Side-chain swaps in a minibinder against a Lactobacillales protein-tyrosine-phosphatase

The starting design is an 81-residue minibinder that lays helices, strands and loops against a protein-tyrosine-phosphatase from Lactobacillales. Every structure and binding outcome here comes from computational prediction, and none is measured.

Target sequence, possibly one domain of the protein: MIVHPERNAHFREDPNHLLPFLDMGCLAQLTAPSYVGVFGKDIQKTAKTMVKHNLVQMAASDAHGVSKRTFYLKECYKQIGKDFGKEKVVQMKQVAKDLINGDEISYPVYEEVKKKKFGLF

Starting binder: SRRRELRRLLRGLAEARTDEEILEYARQLMQSEEFLRALARERDLPVFREANGRLFVVIPLDPDENPAEELRRMFLDAVAN

Computed backbone of the complex, before any changes:
């Protein structure tokens, strides 16, 4: 399981670099403070892109999914729900629950991020 | 034979020239529970087990390094004496 991929410079430059890791069977875990902007707008933007395209399958307050700062996790899921709908929140919470319980994990099909043509404008 | 296969995969990983090659060798090494437990033990990494017996090792990545290269270094170091 790859943790906080949104904080890695190579994944931030191109989130599609995460696809080969997912293709080989890795899970990716978002850290909740990234989504709510604690680490700045660039990391927040990457976190939102990764959630949108299912490049991350769950969120946690820290690398181990154990939280001393549970309000970031609650706020993260609240914002994900506003951005992408309650069903995505339910799916992400279910993946985290399945992992902790040792149950079979079923997660959404992830998809490629389409690059915008900013170089022209 | 099992140890011979792991040594073959680790040699391939060390000699890999592209991120794709690195990840393919890493994928095969990750199918060995023995290897994953050694990696987790050497690096003091959390481990989760799925109901079907699949093992997940928690891997934090350096913010500034290439993820495939970092994975290679971690995997090769896991079996270094």
């Amino acid at each position: 399981m790859i943790v906080h991929p949104e904080r890695n410079a190579h994944f931030r430059e191109d989130p599609n670099h995460l696809l080969p890791f997912l293709d080989m069977g890795c899970l990716a875990q978002l850290t909740a403070p990234s989504y709510v902007g604690v680490f700045g707008k660039d990391i927040q933007k990457t976190a939102k892109t990764m959630v949108k395209h299912n490049l991350v399958q769950m969120a946690a307050s820290d690398a181990h999914g154990v939280s001393k700062r549970t309000f970031y996790l609650k706020e993260c899921y609240k914002q994900i729900g506003k951005d992408f709908g309650k069903e995505k929140v339910v799916q992400m919470k279910q993946v985290a629950k399945d992992l902790i319980n040792g149950d079979e994990i079923s997660y959404p099909v992830y998809e490629e991020v389409k690059k915008k043509k900013f170089g022209l404008f | 034979s099992r140890r011979r296969e792991l040594r073959r995969l680790l040699r391939g990983l060390a000699e890999a020239r592209t991120d794709e090659e690195i990840l393919e060798y890493a994928r095969q090494l990750m199918q060995s529970e023995e290897f994953l437990r050694a990696l987790a033990r050497e690096r003091d990494l959390p481990v989760f087990r799925e109901a079907n017996g699949r093992l997940f090792v928690v891997i934090p990545l350096d913010p500034d390094e290439n993820p495939a290269e970092e994975l290679r270094r971690m995997f090769l170091d896991a079996v270094a004496n």

The binder's second strand pairs with the target's N-terminal strand, binder V57 and I59 making backbone hydrogen bonds to target M1, and I59 also to V3. On binder helix 2, L23 rests against target P20, F21 and M24, while R27 and M30 also meet M24. Binder F56 covers target L27, L99 and I105, binder F48 adjoins L99, and binder E50 and A51 lie along the target loop from G102 to I105. Binder L61 touches target I2 and F11, and the stretch from binder D62 to P67 follows target N8 to H10.

Each mutant is compared with the baseline, the best design so far.

1. Rate P46->T/P63->M: does it help, hurt, or make no difference? Result: Predicted to be neutral, so the starting design stays the baseline. Binder loop position 46 has no steady target contact with either residue. At 63, methionine keeps the backbone hydrogen bond to target A9 and adds packing against R7. A main-chain bond can survive a change of side chain, which may explain the tolerance.

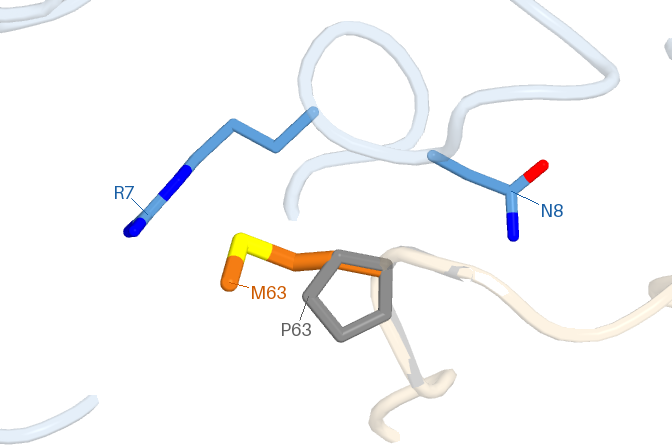
Binder P63->M beside target R7 and N8, with the old side chain gray, the new one orange and target residues blue. Only one of the repeated predictions is pictured each time, with dashes for its possible hydrogen bonds; the text follows the consensus of the predictions, so the two can differ.

2. In which direction does V57->I shift affinity? Result: Downward; predicted affinity drops. In binder strand 2, V57 bonds backbone to backbone with target M1, whereas the mutant cannot be placed reliably on the target. Isoleucine is only one carbon larger, so space may be tight here, though the contacts show no cause.

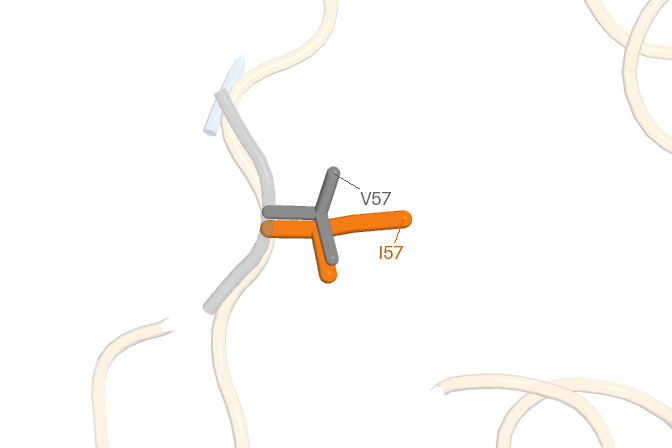
Binder V57->I, with no target residue near enough to draw.

3. What does R27->W do to binding? Result: It weakens modelled binding. R27 on binder helix 2 lies against target M24, and with tryptophan no dependable complex emerges. Arginine's flexible stem can mould around a methionine while its charged tip stays in water, an arrangement that a broad, rigid ring may be unable to copy.

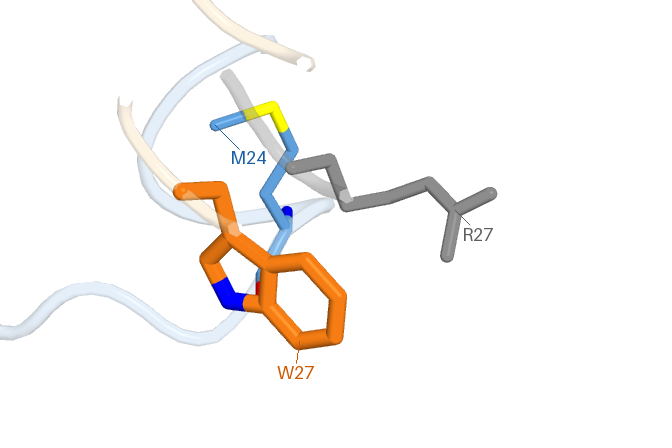
Binder R27->W next to target M24.

4. Judge the P46->F/L61->F mutant: does binding drop? Result: Yes, it is predicted to drop. In the baseline, binder P46 has no lasting target contact, while L61 nestles against target I2 and F11. The mutant's placement is uncertain. A ring at 61 might crowd that hydrophobic patch, but the two loop swaps cannot be judged separately.

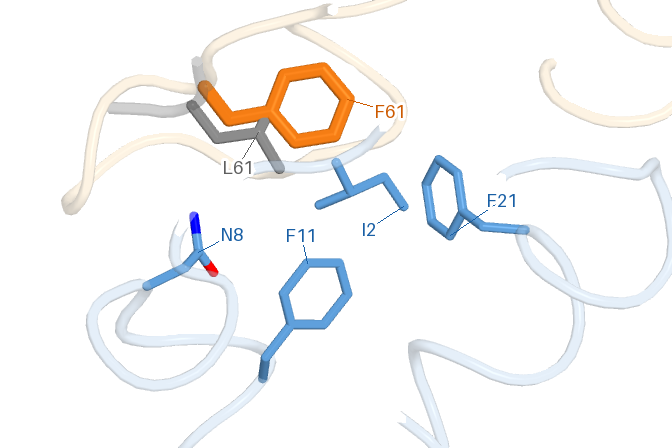
Binder L61->F among target I2, N8, F11 and F21.

5. Your budget covers only mutants that improve binding. Does L61->M qualify? Result: It doesn't; computed binding is flat. Methionine keeps leucine's contact with target I2 but gives up F11. A flexible hydrophobic side chain of similar size seems an adequate substitute in this loop, without offering any advantage.

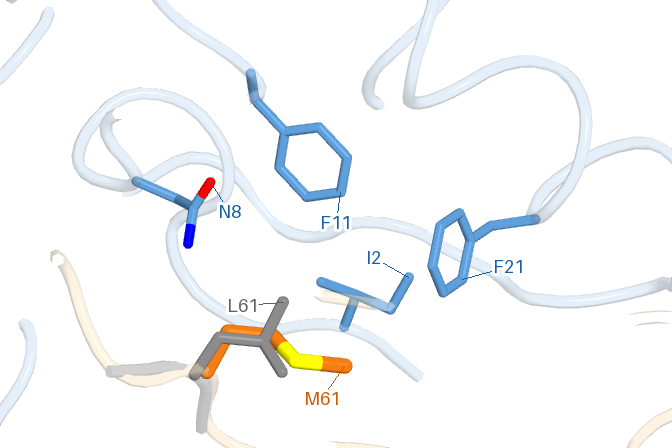
Binder L61->M with target I2, N8, F11 and F21.

6. Rate M74->Q: helpful, harmful or neutral? Result: Helpful to predicted binding, and Q74 joins the baseline. Neither residue at this position in binder helix 4 holds a steady target contact, and elsewhere binder P67 stops packing against target N8. The contacts do not explain the gain; the more polar side chain may act through the binder's own structure.

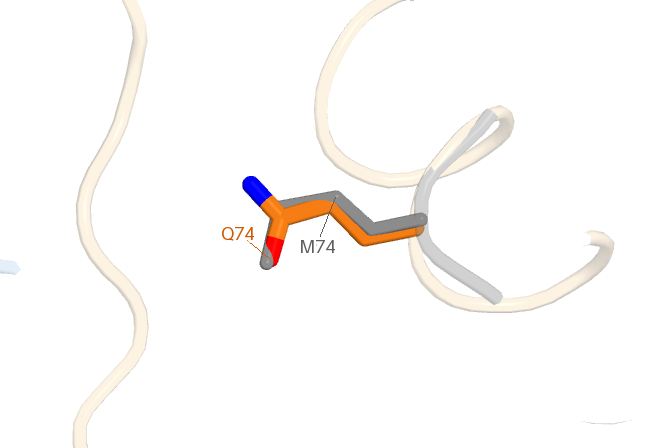
Binder M74->Q, with no target residue within drawing distance.

7. Which way does A26->V/L71->Y move affinity? Result: Downward; affinity is expected to fall. Binder A26 in helix 2 only grazes target M24, and L71 in helix 4 only grazes F21 and M24. With both enlarged, the binder has no reliable placement. Light contact need not mean spare room, although either swap could be responsible.

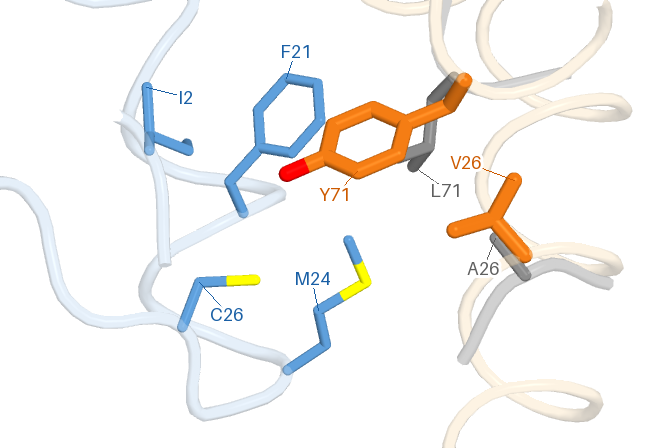
Binder A26->V/L71->Y near target I2, F21, M24 and C26.

8. What does E50->Q do to binding? Result: It greatly strengthens predicted binding, and Q50 is carried forward with Q74. In binder strand 1, glutamate lies against target E104 and hydrogen-bonds to the backbone of I105. Glutamine settles against target G102 instead, and elsewhere binder L61 picks up contact with target F11. With D98, D103 and E104, this part of the target is acidic, so a neutral amide plausibly relieves repulsion while keeping a side chain long enough to pack.

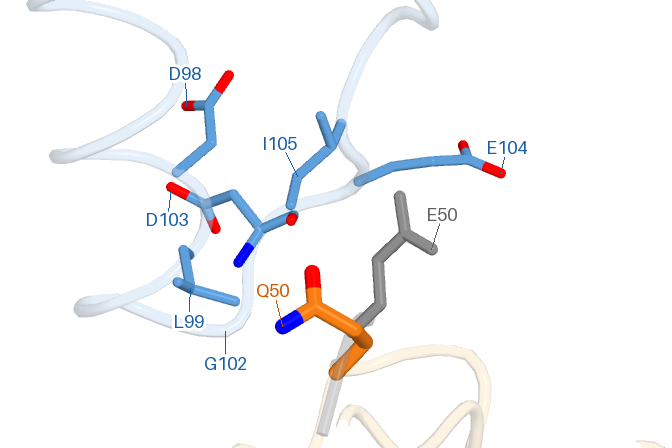
Binder E50->Q beside target D98, L99 and G102 to I105.

9. Judge L23->R: does binding fall? Result: No, it holds steady in the prediction, and the baseline keeps leucine. Arginine at this helix 2 position meets the same target residues, P20, F21 and M24, although binder M30 loses touch with M24. Arginine's hydrocarbon stem probably stands in for leucine.

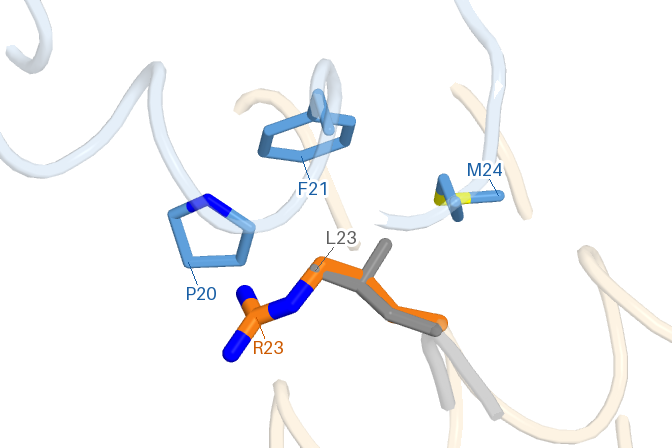
Binder L23->R facing target P20, F21 and M24.

10. You can afford to make only improved binders. Does F48->L make the cut? Result: It doesn't; predicted binding goes down. In the baseline, F48 on binder strand 1 spans target M1 and L99, whereas leucine reaches only L99. Hydrophobic character alone appears insufficient, and the ring's breadth may be needed to bridge the two.

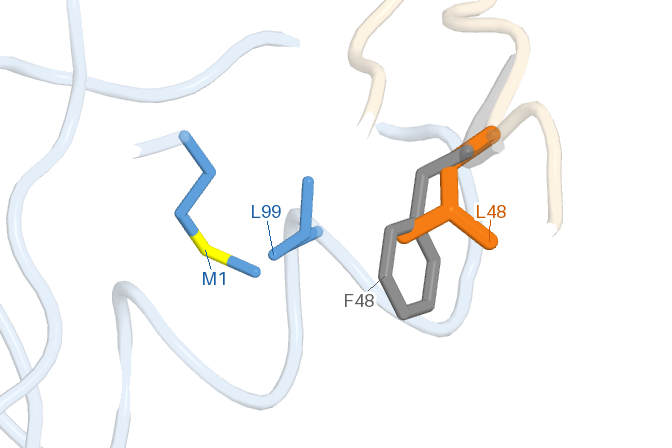
Binder F48->L with target M1 and L99.

11. Rate F56->Y/A68->P: help, harm or neither? Result: Large harm to modelled binding. Tyrosine in binder strand 2 retains phenylalanine's contacts with target L27, L99 and I105, while position 68 in helix 4 loses its faint contact with F21. The binder shifts: its L23 leaves target P20 and M24 for H10, its V58 leaves M1, and its D19 now touches and hydrogen-bonds to N8. Proline may distort the nearby backbone, but this mutant isolates neither swap.

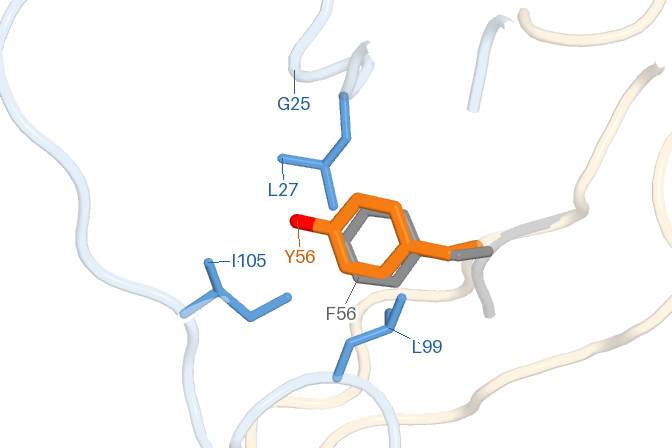
Binder F56->Y among target G25, L27, L99 and I105.

12. Predict the direction in which I59->M shifts affinity. Result: Neither direction; computed affinity is about the same, and the baseline keeps isoleucine. Both residues make the strand 2 backbone hydrogen bond with target M1, though binder L61 loses its contact with target F11. Strand pairing uses main-chain atoms, which probably leaves some freedom in the side chain at 59.

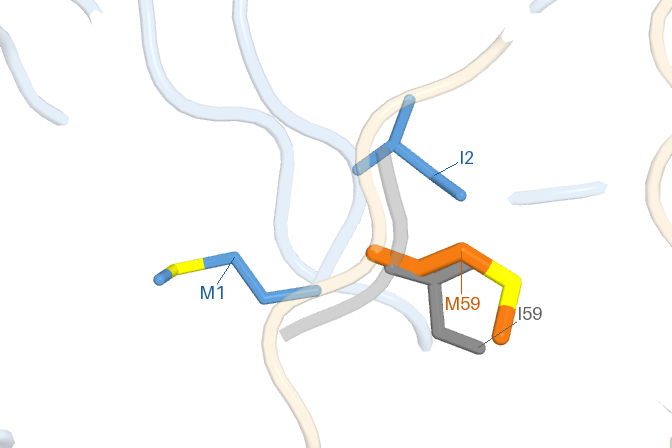
Binder I59->M alongside target M1 and I2.

13. What does Q50->G do to binding? Result: It sharply weakens predicted binding. Glutamine rests against target G102, while glycine merely brushes G102 and D103. New contacts from binder A51 to target D103 and binder N66 to target H10 do not compensate. Glycine is uncharged too, so avoiding a negative charge seems insufficient: the position probably also needs a side chain that fills space and steadies the strand.

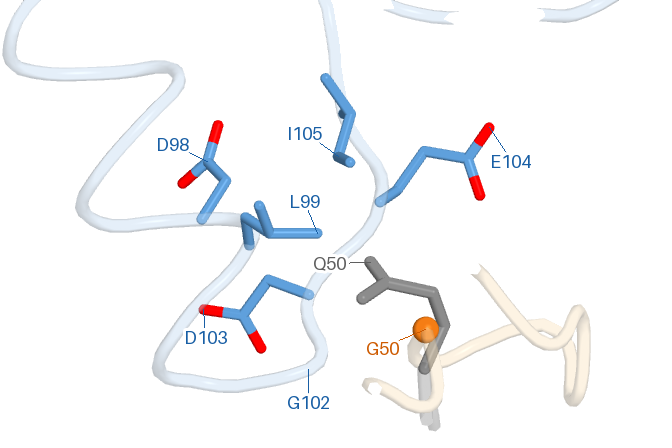
Binder Q50->G near target D98, L99 and G102 to I105.

14. Judge the E65->P mutant: does binding drop? Result: Yes, modelled binding drops. This binder loop position keeps its backbone hydrogen bond to target N8, so the contacts leave the loss unexplained. Proline restricts backbone angles and removes a charge, and either might disfavor the loop's bound shape.

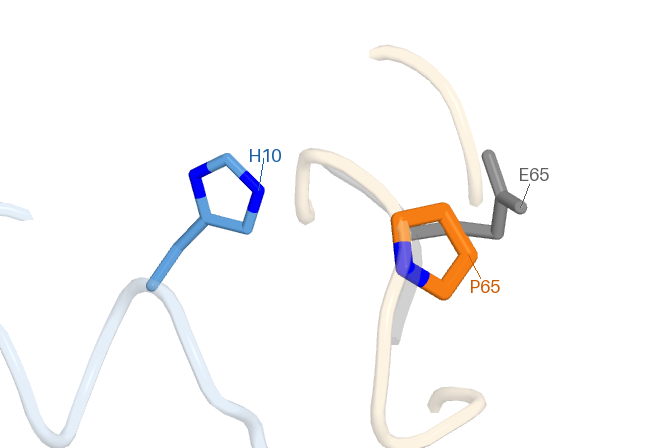
Binder E65->P near target H10.

15. Only stronger binders fit your budget. Does N66->F/L71->Q qualify? Result: It doesn't; binding is predicted to fall steeply. In the baseline, the loop backbone at binder N66 hydrogen-bonds to target H10, and binder L71 lightly touches F21 and M24. The mutant yields no trustworthy complex. A bulky ring could upset the loop, or a polar residue could loosen the packing of helix 4; their effects cannot be separated.

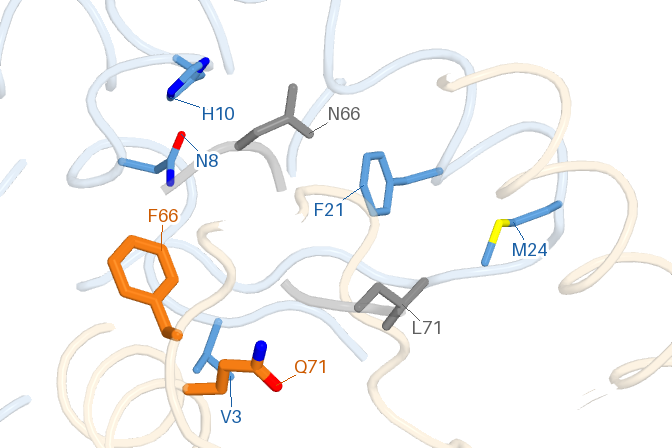
Binder N66->F/L71->Q overlaid on the baseline's pose, with target V3, N8, H10, F21 and M24.

16. Rate P60->L: does it help, hurt, or change little? Result: Predicted binding changes little, and proline stays. Binder P60, in the loop after strand 2, skims target V3. Leucine reaches V3, H4 and H64, and binder I59 gains contact with target I2. The added packing brings no clear benefit, perhaps because the loop gives up proline's rigidity in exchange.

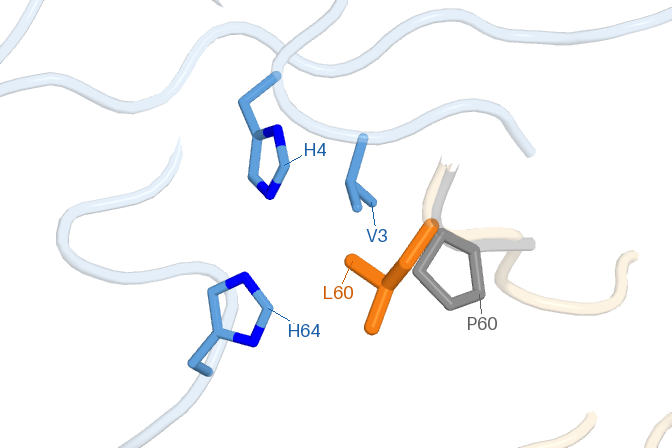
Binder P60->L with target V3, H4 and H64.

17. In which direction does F56->N move affinity? Result: Downward; the expected drop is large. Phenylalanine covers target L27, L99 and I105, whereas asparagine hydrogen-bonds to the backbone of G25. The binder repositions, its Q50 and A51 losing their hold on target G102 and its R54 losing a hydrogen bond to G25. Binder F48 now meets target L27 and I105, and binder R49 pairs its backbone with that of I105. A small polar residue apparently cannot anchor the binder on this hydrophobic patch.

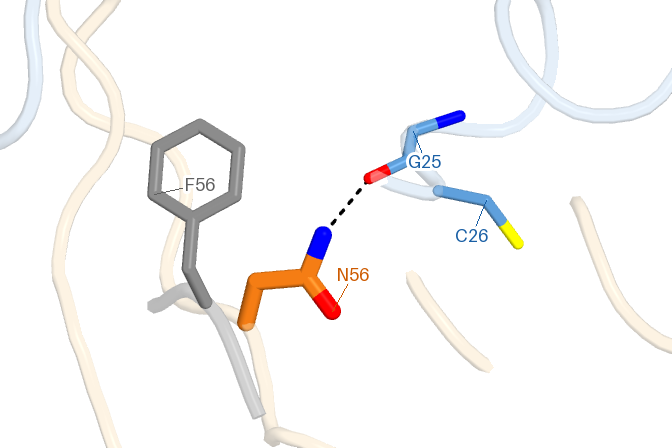
Binder F56->N near target G25 and C26, with the baseline binder overlaid on the mutant's pose.

18. What does E65->Q do to binding? Result: Nothing notable; predicted binding holds steady, and the baseline keeps glutamate. The backbone hydrogen bond to target N8 persists. Charge seems unimportant at binder position 65, which suggests that proline's cost in mutant 14 comes from its effect on the backbone.

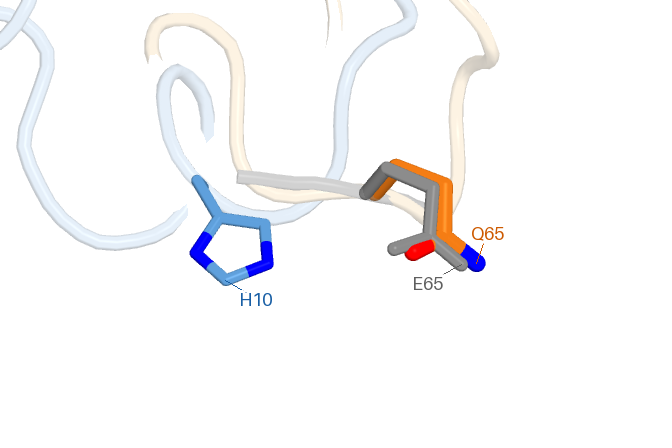
Binder E65->Q beside target H10.

19. Judge F56->Y/V58->A: does binding drop? Result: No, predicted binding climbs, and both strand 2 swaps enter the baseline. Tyrosine preserves the ring's packing against target L27, L99 and I105. Alanine only skims target M1 and V3, where valine sits firmly, and the backbone of binder D64 gains a hydrogen bond to target H10. The smaller residue might let the binder settle differently, but neither swap earns the credit alone. Y56 also appears in mutant 11, so that loss probably reflects A68->P or its combination with tyrosine.

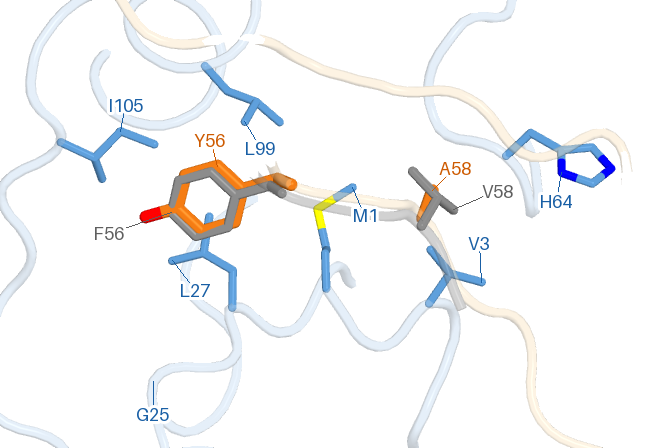
Binder F56->Y/V58->A with target M1, V3, L27, L99 and I105 among the neighbors.

The best design overall carries E50->Q/F56->Y/V58->A/M74->Q. It is predicted to bind far better than the start, and its interface is modelled with confidence.

Final binder: SRRRELRRLLRGLAEARTDEEILEYARQLMQSEEFLRALARERDLPVFRQANGRLYVAIPLDPDENPAEELRRQFLDAVAN

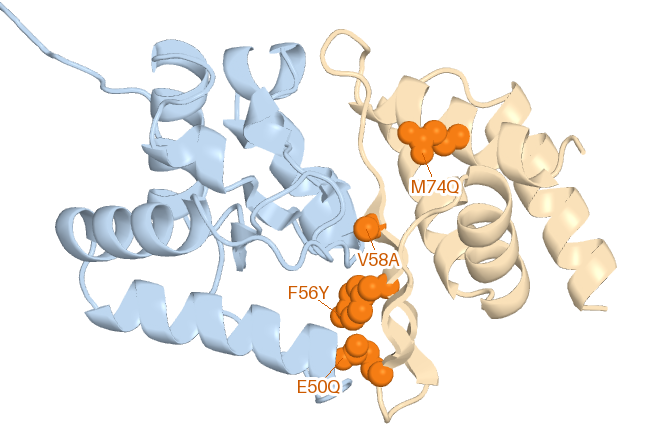
The whole final complex, with the target pale blue, the binder pale orange and side chains that differ from the start as orange spheres.

What does this target want from a binder? The predictions favor aromatic rings at binder positions 56 and 48: phenylalanine or tyrosine over target L27, L99 and I105, and phenylalanine bridging M1 and L99. Beside the acidic target loop, they favor neutral glutamine at 50, which in the final design lies against target G102 and hydrogen-bonds to the backbone of L99. Binder 23, 27 and 30 supply aliphatic surface around target M24, with leucine or arginine serving at 23. Leucine or methionine suits 61, next to target I2.

Backbone hydrogen bonds carry much of the remaining interface: binder 57 and 59 to the target's first strand, binder 51 to G102, and the loop from binder 62 to 66 to target N8, A9 and H10. Alanine at binder 58 is favored together with Y56, and glutamine at 74 is favored without any steady target contact.

The predictions disfavor glutamate or glycine at binder 50, asparagine at 56, leucine at 48, tryptophan at 27, isoleucine at 57 and proline at 65. They also disfavor P46->F/L61->F, A26->V/L71->Y, F56->Y/A68->P and N66->F/L71->Q, each judged only as a pair. Extra contacts alone, as at binder 60 and 63, are no guarantee of a predicted gain.